# Editing a minibinder against [citrate [pro-3S]-lyase] ligase

The target is [citrate [pro-3S]-lyase] ligase from Enterobacterales.

Target sequence: MDTVFSLINRSDHQQIAEITRFLRANDLNIDTTVEVFITVSRNEKLLACGGIAGNIIKCVAISEQVRGEGLALTLATELVNLAYERHHSHLFIYTKTKNESLFKACGFYPIASVPDIVVLMENSDCRLSRYAKQLSQLRQPGQKGSPTP

Starting binder sequence: NNYEDYYDDFEEFFDELEESDNDDELMSEKGLFNFLEQGFDILVAMADEANNDDDDEILKEFLEILLSLMKGDISAKEFFKRLKKVIKKFKKSR

Backbone model:
Amino acid sequence: MDTVFSLINRSDHQQIAEITRFLRANDLNIDTTVEVFITVSRNEKLLACGGIAGNIIKCVAISEQVRGEGLALTLATELVNLAYERHHSHLFIYTKTKNESLFKACGFYPIASVPDIVVLMENSDCRLSRYAKQLSQLRQPGQKGSPTP
Amino acid sequence: NNYEDYYDDFEEFFDELEESDNDDELMSEKGLFNFLEQGFDILVAMADEANNDDDDEILKEFLEILLSLMKGDISAKEFFKRLKKVIKKFKKSR
């Protein structure tokens, strides 16, 4: 059984249709801003994918059967490298929270999250991550948006 | 401008959501993910274009309203109202 990594251009309508079905099976919609995908397949079955829209990595879906084989980290690394090759250095990732540790291993830091749903992450100078931390400290844990008693 | 295109797309999405009277879609996990995706696209596009301290202050303002939305402190409608003001400020700062 051979694992195949493929670079899929948005103009490849047949492959995009397969990616769309795979994303939906993982409770994601394809994003029209994605320019290129990397796919991981075995025996012509799509097992994982991720997309690049400018400097944003999104549309990341990874089947459970490949998470324990190191293929998920390889996919994440290849996505980051592809974004660098496309002349982006300040990258952002927007993905499901279960993928957070994967991208932390690639040097990304969280900016904001909704538990069990989504995380937004960045690499490099972490400017937005620092701003988010500052804003949380100013609001303090006991001061939620309840204006009156 | 790339952030303006994202904003225009988001406004269209929000108008369609209001016309459908389908608040249940926004409250779903998939609906919230999709809504926040568009807000994140704008944030990233603005961060890419920001190149001075005034731009950074506007970015902080947007991040604050985005975090407020994510915490449930403001509604999607209130978020969009404030986003429109942030976009106008950023455009003038250019």
């Amino acid at each position: 059984m051979d694992t195949v990594f493929s670079l899929i251009n948005r103009s490849d309508h047949q492959q995009i249709a397969e990616i769309t079905r795979f994303l939906r099976a993982n409770d994601l919609n394809i994003d029209t801003t994605v320019e290129v995908f990397i796919t991981v397949s075995r025996n012509e079955k799509l097992l994982a994918c991720g997309g690049i829209a400018g400097n944003i990595i999104k549309c990341v879906a990874i089947s459970e059967q490949v998470r324990g084989e190191g293929l998920a980290l390889t996919l994440a690394t290849e996505l980051v490298n592809l974004a660098y090759e496309r002349h982006h250095s300040h990258l952002f990732i927007y993905t499901k929270t279960k993928n957070e540790s994967l991208f932390k291993a690639c040097g990304f830091y969280p900016i904001a999250s909704v538990p069990d749903i989504v995380v937004l992450m960045e690499n490099s100078d972490c400017r937005l991550s620092r701003y988010a931390k500052q804003l949380s400290q100013l609001r303090q844990p006991g001061q939620k948006g309840s204006p009156t008693p | 401008n790339n952030y303006e295109d994202y904003y225009d797309d988001f406004e269209e999405f929000f108008d369609e959501l209001e016309e459908s009277d389908n608040d249940d879609e926004l409250m779903s996990e998939k609906g919230l993910f999709n809504f926040l995706e568009q807000g994140f696209d704008i944030l990233v596009a603005m961060a890419d274009e920001a190149n001075n301290d005034d731009d950074d202050e506007i970015l902080k303002e947007f991040l604050e309203i985005l975090l407020s939305l994510m915490k449930g402190d403001i509604s999607a409608k209130e978020f969009f109202k404030r986003l429109k003001k942030v976009i106008k400020k950023f455009k003038k700062s250019r």

Every structure and outcome here is a computed prediction, not a measurement.

## Round 1: L43F/E64D

Under L43F/E64D, predicted affinity falls far below that of the starting design, our incumbent. Binder position 43 still rests against target Leu128, while the shorter Asp64 keeps target Leu135 and adds a salt bridge to Arg139. However, binder Ala47 loses its backbone hydrogen bond to target Arg127. This pair alone cannot tell us which edit does the harm, and neither is kept.

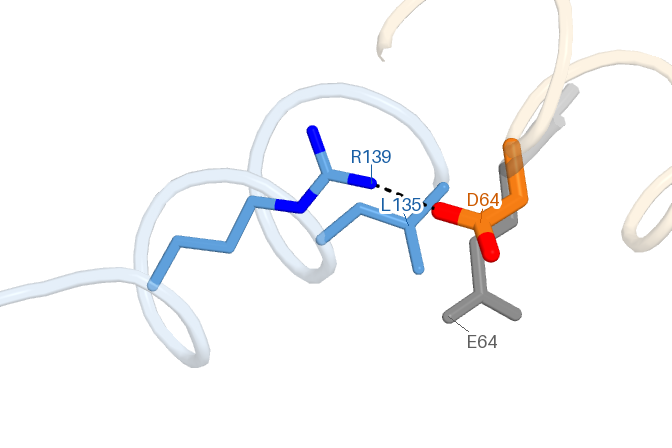
E64D near target Leu135 and Arg139, with the old side chain gray, the new one orange and target residues blue. Throughout, dashed lines are the polar contacts of just the one model drawn; the discussion ignores those that don't recur across predictions.

## Round 2: L43F

With L43F alone in place, the target is predicted to be engaged far worse than by the incumbent. Phenylalanine meets target Leu128 just as leucine does, but the hydrogen bond from binder Ala47 to target Arg127 disappears again. The larger ring may push this part of the binder's third helix out of position. Leu43 stays.

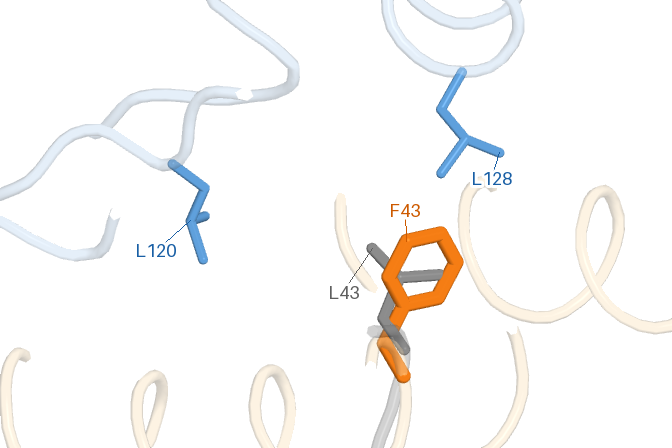
L43F beside target Leu120 and Leu128.

## Round 3: V44M/K60Y

What V44M/K60Y does is sharply reduce predicted binding. Both side chains reach further across the target: Met44 adds Leu120 to Ile56 and Phe92, and Tyr60 adds Leu128 to Tyr131. Binder Phe33 also gains target Lys96. Yet binder Leu43, Asp48 and Leu63 lose target Leu128, Asn55 and Leu135, respectively, suggesting that the added bulk unsettles its neighbors. Both edits are dropped.

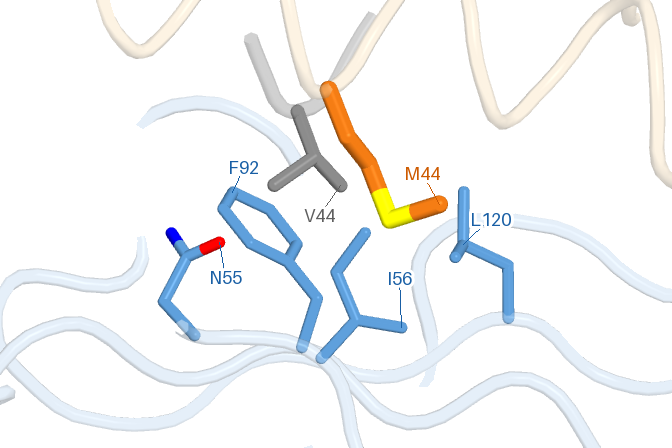
V44M among target Asn55, Ile56, Phe92 and Leu120.

## Round 4: F33A/L67K

In modelled binding, the F33A/L67K variant is severely impaired. Binder Phe33 nestles among target Leu28, Tyr94, Ile117 and Val118, whereas alanine only grazes Tyr94. Binder Glu37 also loses its backbone hydrogen bond to that tyrosine. On the fourth helix, Lys67 keeps target Leu135 but gives up Ala112 and Ala132. Both edits remove nonpolar packing, so either could be responsible, and the incumbent stands.

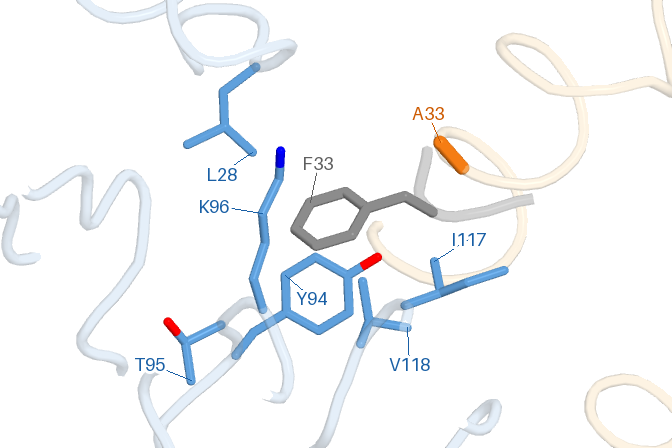
F33A facing target Leu28, Tyr94, Ile117 and Val118.

## Round 5: F40L

Once F40L is made, the predicted interaction is badly undermined. Binder Phe40, on the third helix, lies against Tyr94 and Leu120 in the target's strands. With leucine, the binder cannot be placed reliably, so its new contacts are unknown. Hydrophobicity alone seems insufficient here, and Phe40 is retained.

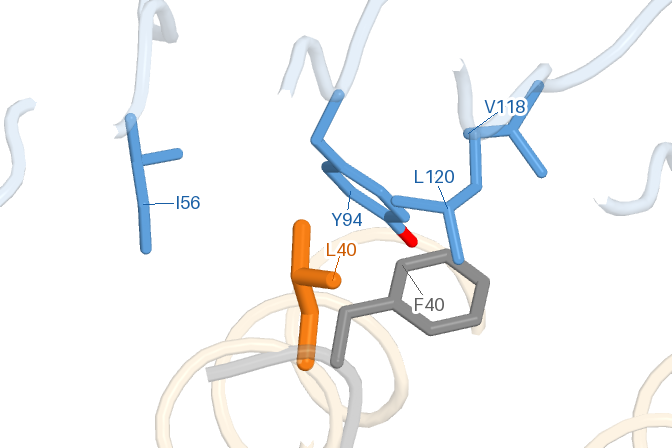
F40L near target Ile56, Tyr94, Val118 and Leu120.

## Round 6: F40N/L63I

Here's the takeaway for F40N/L63I: predicted binding deteriorates greatly. Small, polar asparagine replaces the ring that covers target Tyr94 and Leu120, while isoleucine changes the branching of a side chain facing target Tyr131, Ala132 and Leu135. No trustworthy bound arrangement emerges. Round 5 makes position 40 the natural suspect, though L63I may contribute, and neither edit survives.

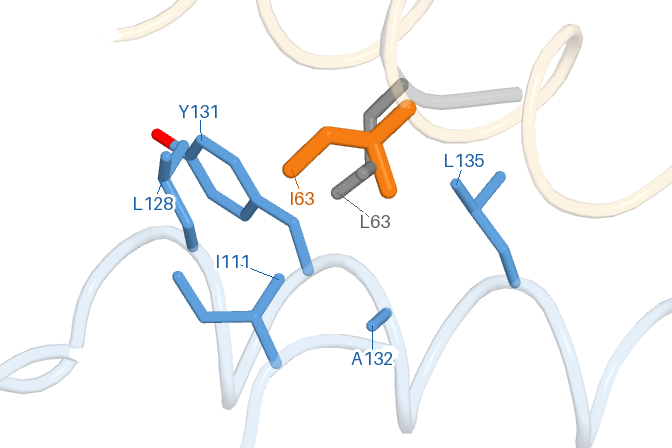
L63I near target Tyr131, Ala132 and Leu135, with the variant laid onto the earlier design's pose.

## Round 7: V44M

Under V44M alone, computed affinity goes down steeply. Methionine keeps valine's target partners, Ile56 and Phe92, and reaches Leu120, while binder Leu63 picks up target Ile111. As in round 3, though, binder Asp48 loses its hydrogen bond to target Asn55. Despite the added contacts, a long side chain probably fits this site poorly. Val44 remains.

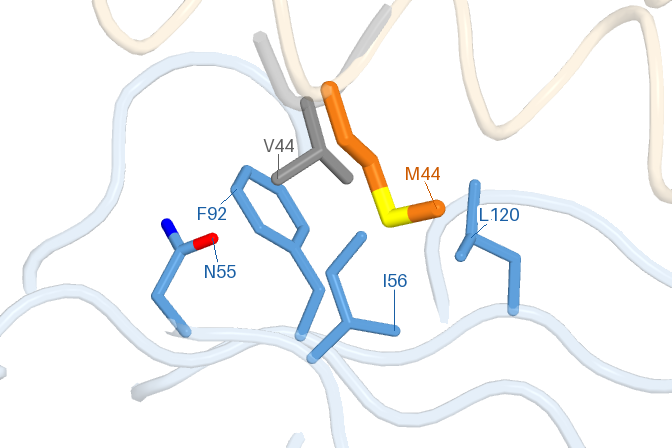
V44M on its own, with target Asn55, Ile56, Phe92 and Leu120.

## Round 8: K30L

With K30L in place, the target is expected to be engaged better than by the incumbent. Binder Lys30, early in the third helix, hydrogen-bonds to Asn29 in a target loop. Leucine trades that bond for packing against target Leu28, and binder Phe33 gains contact with target Lys96. Covering nonpolar surface may be worth more here than a hydrogen bond for which water competes. The K30L design becomes the incumbent.

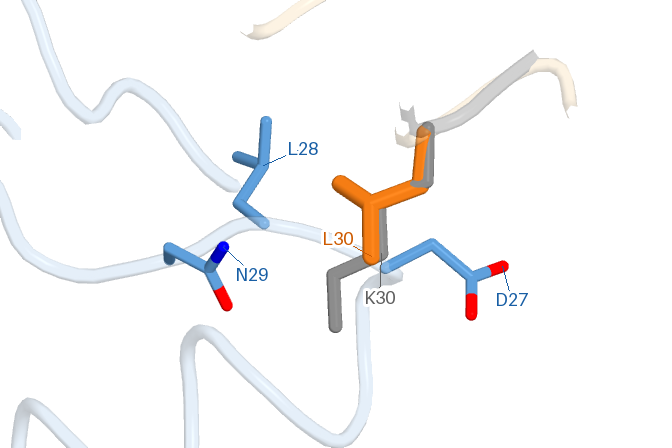
K30L beside target Asp27, Leu28 and Asn29.

## Round 9: K60L

The effect of K60L is to reduce predicted binding. Binder Lys60, on the fourth helix, lies along target Tyr131. Leucine keeps that contact and adds target Leu135, so the contacts do not explain the decline. The swap that helps at position 30 does not transfer here, and Lys60 stays.

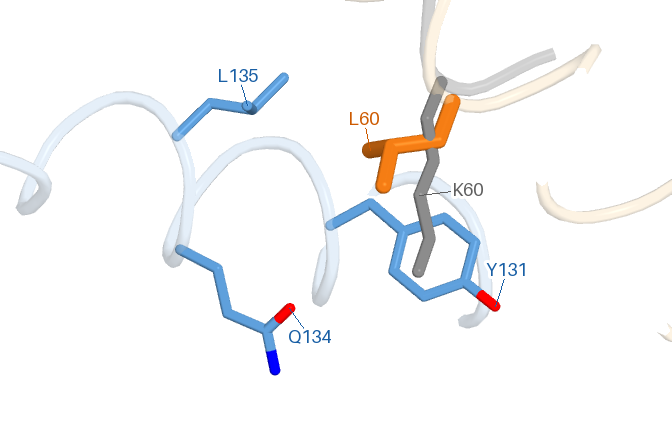
K60L alongside target Tyr131, Gln134 and Leu135.

## Round 10: V44F

Binding-wise, the V44F variant is predicted to be heavily impaired. Binder Val44 sits against target Ile56 and Phe92, but phenylalanine leaves the binder's placement uncertain. Taken with the methionine result, this suggests little room beyond a compact side chain. The edit is discarded.

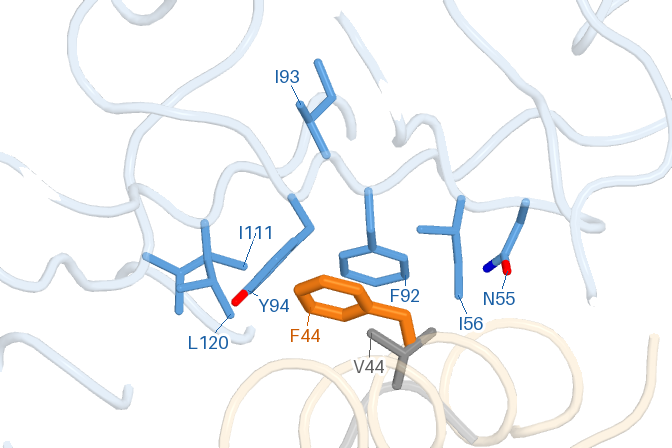
V44F among target residues including Ile56, Phe92, Tyr94 and Leu120.

## Round 11: F40L/L67A

Once F40L/L67A is made, the modelled interaction is greatly weakened. The binder gives up its ring against target Tyr94 and Leu120, along with most of the side chain touching target Ala132 and Leu135. The resulting complex is too uncertain to read. Since F40L is damaging alone, we learn little about L67A, and the incumbent holds.

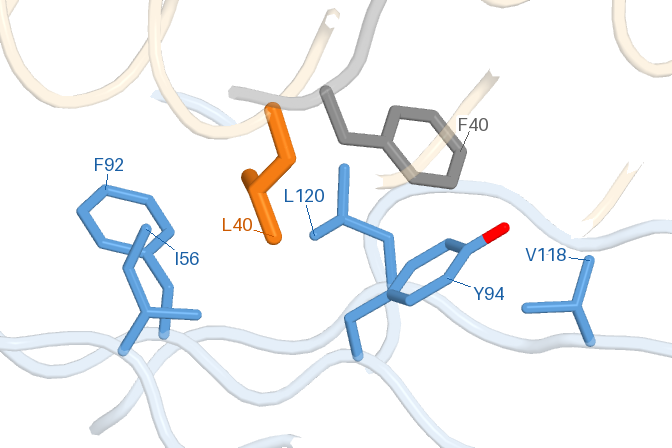
F40L with target Ile56, Phe92, Tyr94, Val118 and Leu120.

## Round 12: F33W/L63I

The takeaway for F33W/L63I is that computed binding deteriorates sharply. Binder Trp33 touches the same residues as phenylalanine but loses the backbone hydrogen bond to target Tyr94. Ile63 adds target Leu128, while binder Glu64 and Leu67 both lose target Leu135. Either the larger ring or the altered branching could disturb the fit. Neither is tested alone, and neither is kept.

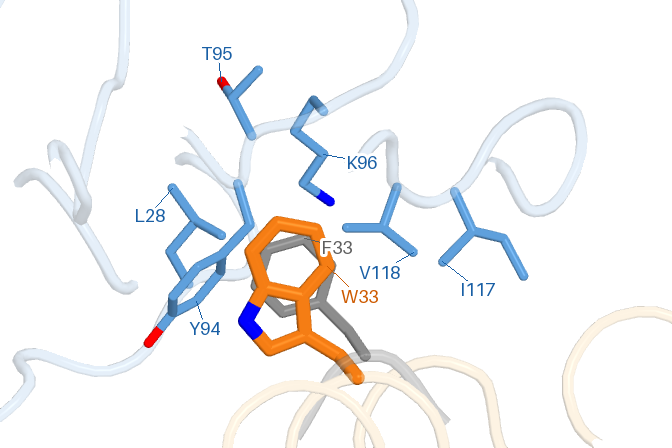
F33W among target Leu28, Tyr94, Thr95, Lys96, Ile117 and Val118.

## Round 13: D48V

Under D48V, predicted affinity holds roughly steady. Binder Asp48 hydrogen-bonds to target Asn55, which valine merely brushes. That bond therefore looks dispensable, and its loss is unlikely to be the whole explanation for V44M. With no clear gain, the incumbent keeps Asp48.

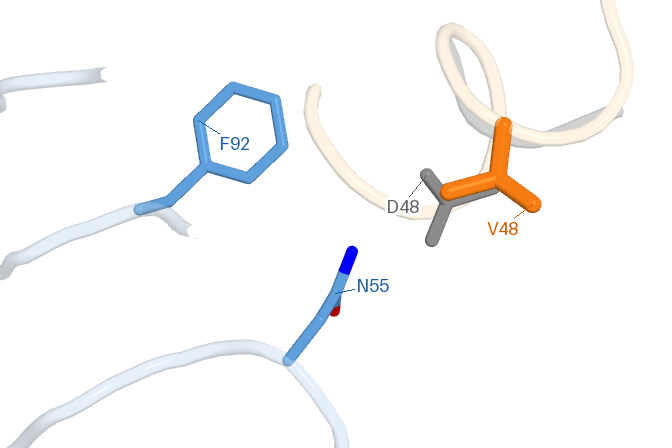
D48V near target Asn55 and Phe92.

## Round 14: E29R/F40L

With E29R/F40L in place, modelled engagement of the target is far worse than the incumbent's. Binder Glu29 leans on target Ile117, whereas arginine finds no consistent partner. Leu40 does touch target Tyr94 and Leu120 this time, but may cover them less well than a flat ring. F40L could account for the drop, leaving the cost of E29R unknown. Both are set aside.

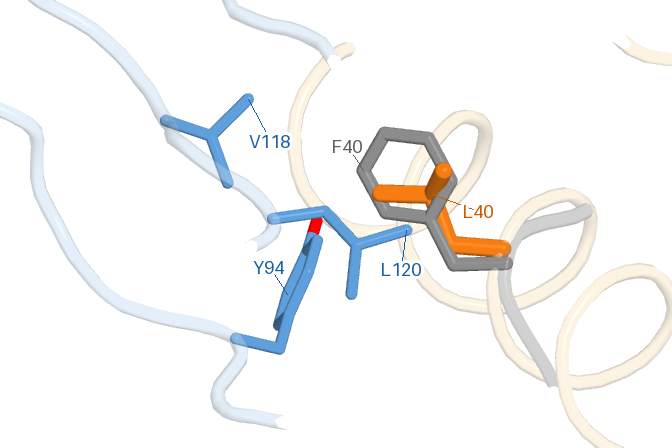
F40L facing target Tyr94, Val118 and Leu120.

## Round 15: N34D/A47S

What N34D/A47S does is boost predicted binding. Binder Asn34 hardly reaches target Asn29, but aspartate forms a hydrogen bond to it. Further along the third helix, Ser47 preserves alanine's backbone hydrogen bond to target Arg127 and its packing against Leu128, while adding another hydrogen bond to that arginine. Both edits supply polar contacts with little extra bulk, which may explain the gain, though their contributions cannot be separated. Both are carried forward.

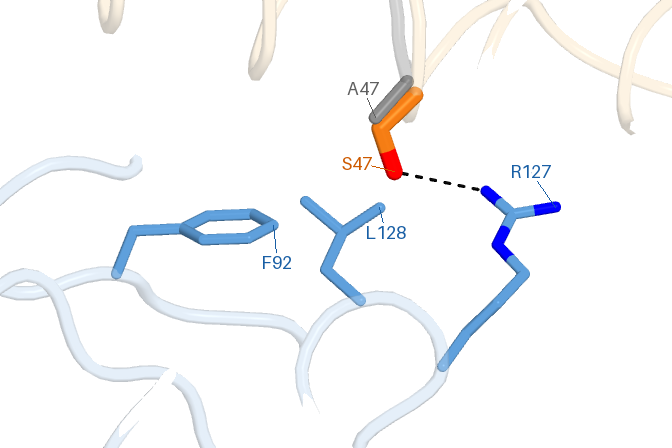
A47S beside target Phe92, Arg127 and Leu128.

## The final design

The best design overall carries K30L/N34D/A47S. It is predicted to bind far better than the starting design, with a confidently modelled interface.

Final binder sequence: NNYEDYYDDFEEFFDELEESDNDDELMSELGLFDFLEQGFDILVAMSDEANNDDDDEILKEFLEILLSLMKGDISAKEFFKRLKKVIKKFKKSR

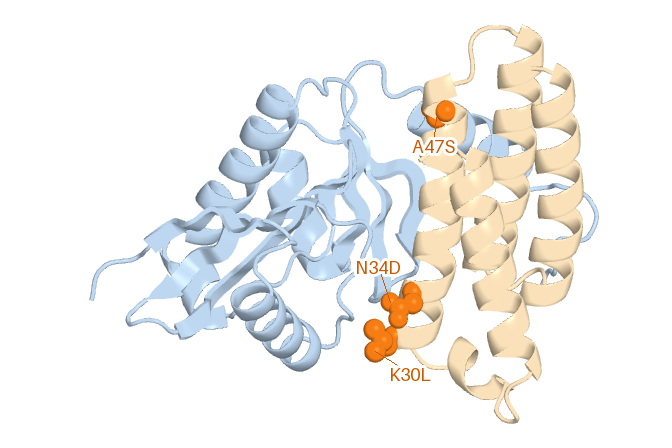
The whole final complex, with the target pale blue, the binder pale orange and the K30L/N34D/A47S side chains as orange spheres.

## What this target wants from a binder

The predictions favor a closely fitted nonpolar face on the binder's third and fourth helices. On the third, they favor phenylalanine at 33 and 40 around target Tyr94, compact valine at 44 against target Ile56 and Phe92, and leucine at 43 against target Leu128. On the fourth, Leu63 and Leu67 cover target Ala132 and Leu135, and lysine is preferred to leucine at 60. The evidence for positions 33, 63 and 67 comes only from paired edits.

Around this core, the predictions favor leucine at 30 against target Leu28, and the pairing of Asp34 and Ser47, which hydrogen-bond to target Asn29 and Arg127. Binder position 48 accepts aspartate or valine. Salt bridges from binder Glu37 and Asp41 to target Lys58, and from binder Asp56 to target Arg127, persist but remain untested.

The changes to avoid are added bulk at binder positions 43 and 44 and loss of the ring at 40. An extra contact need not improve predicted binding, so check what each new side chain costs its neighbors.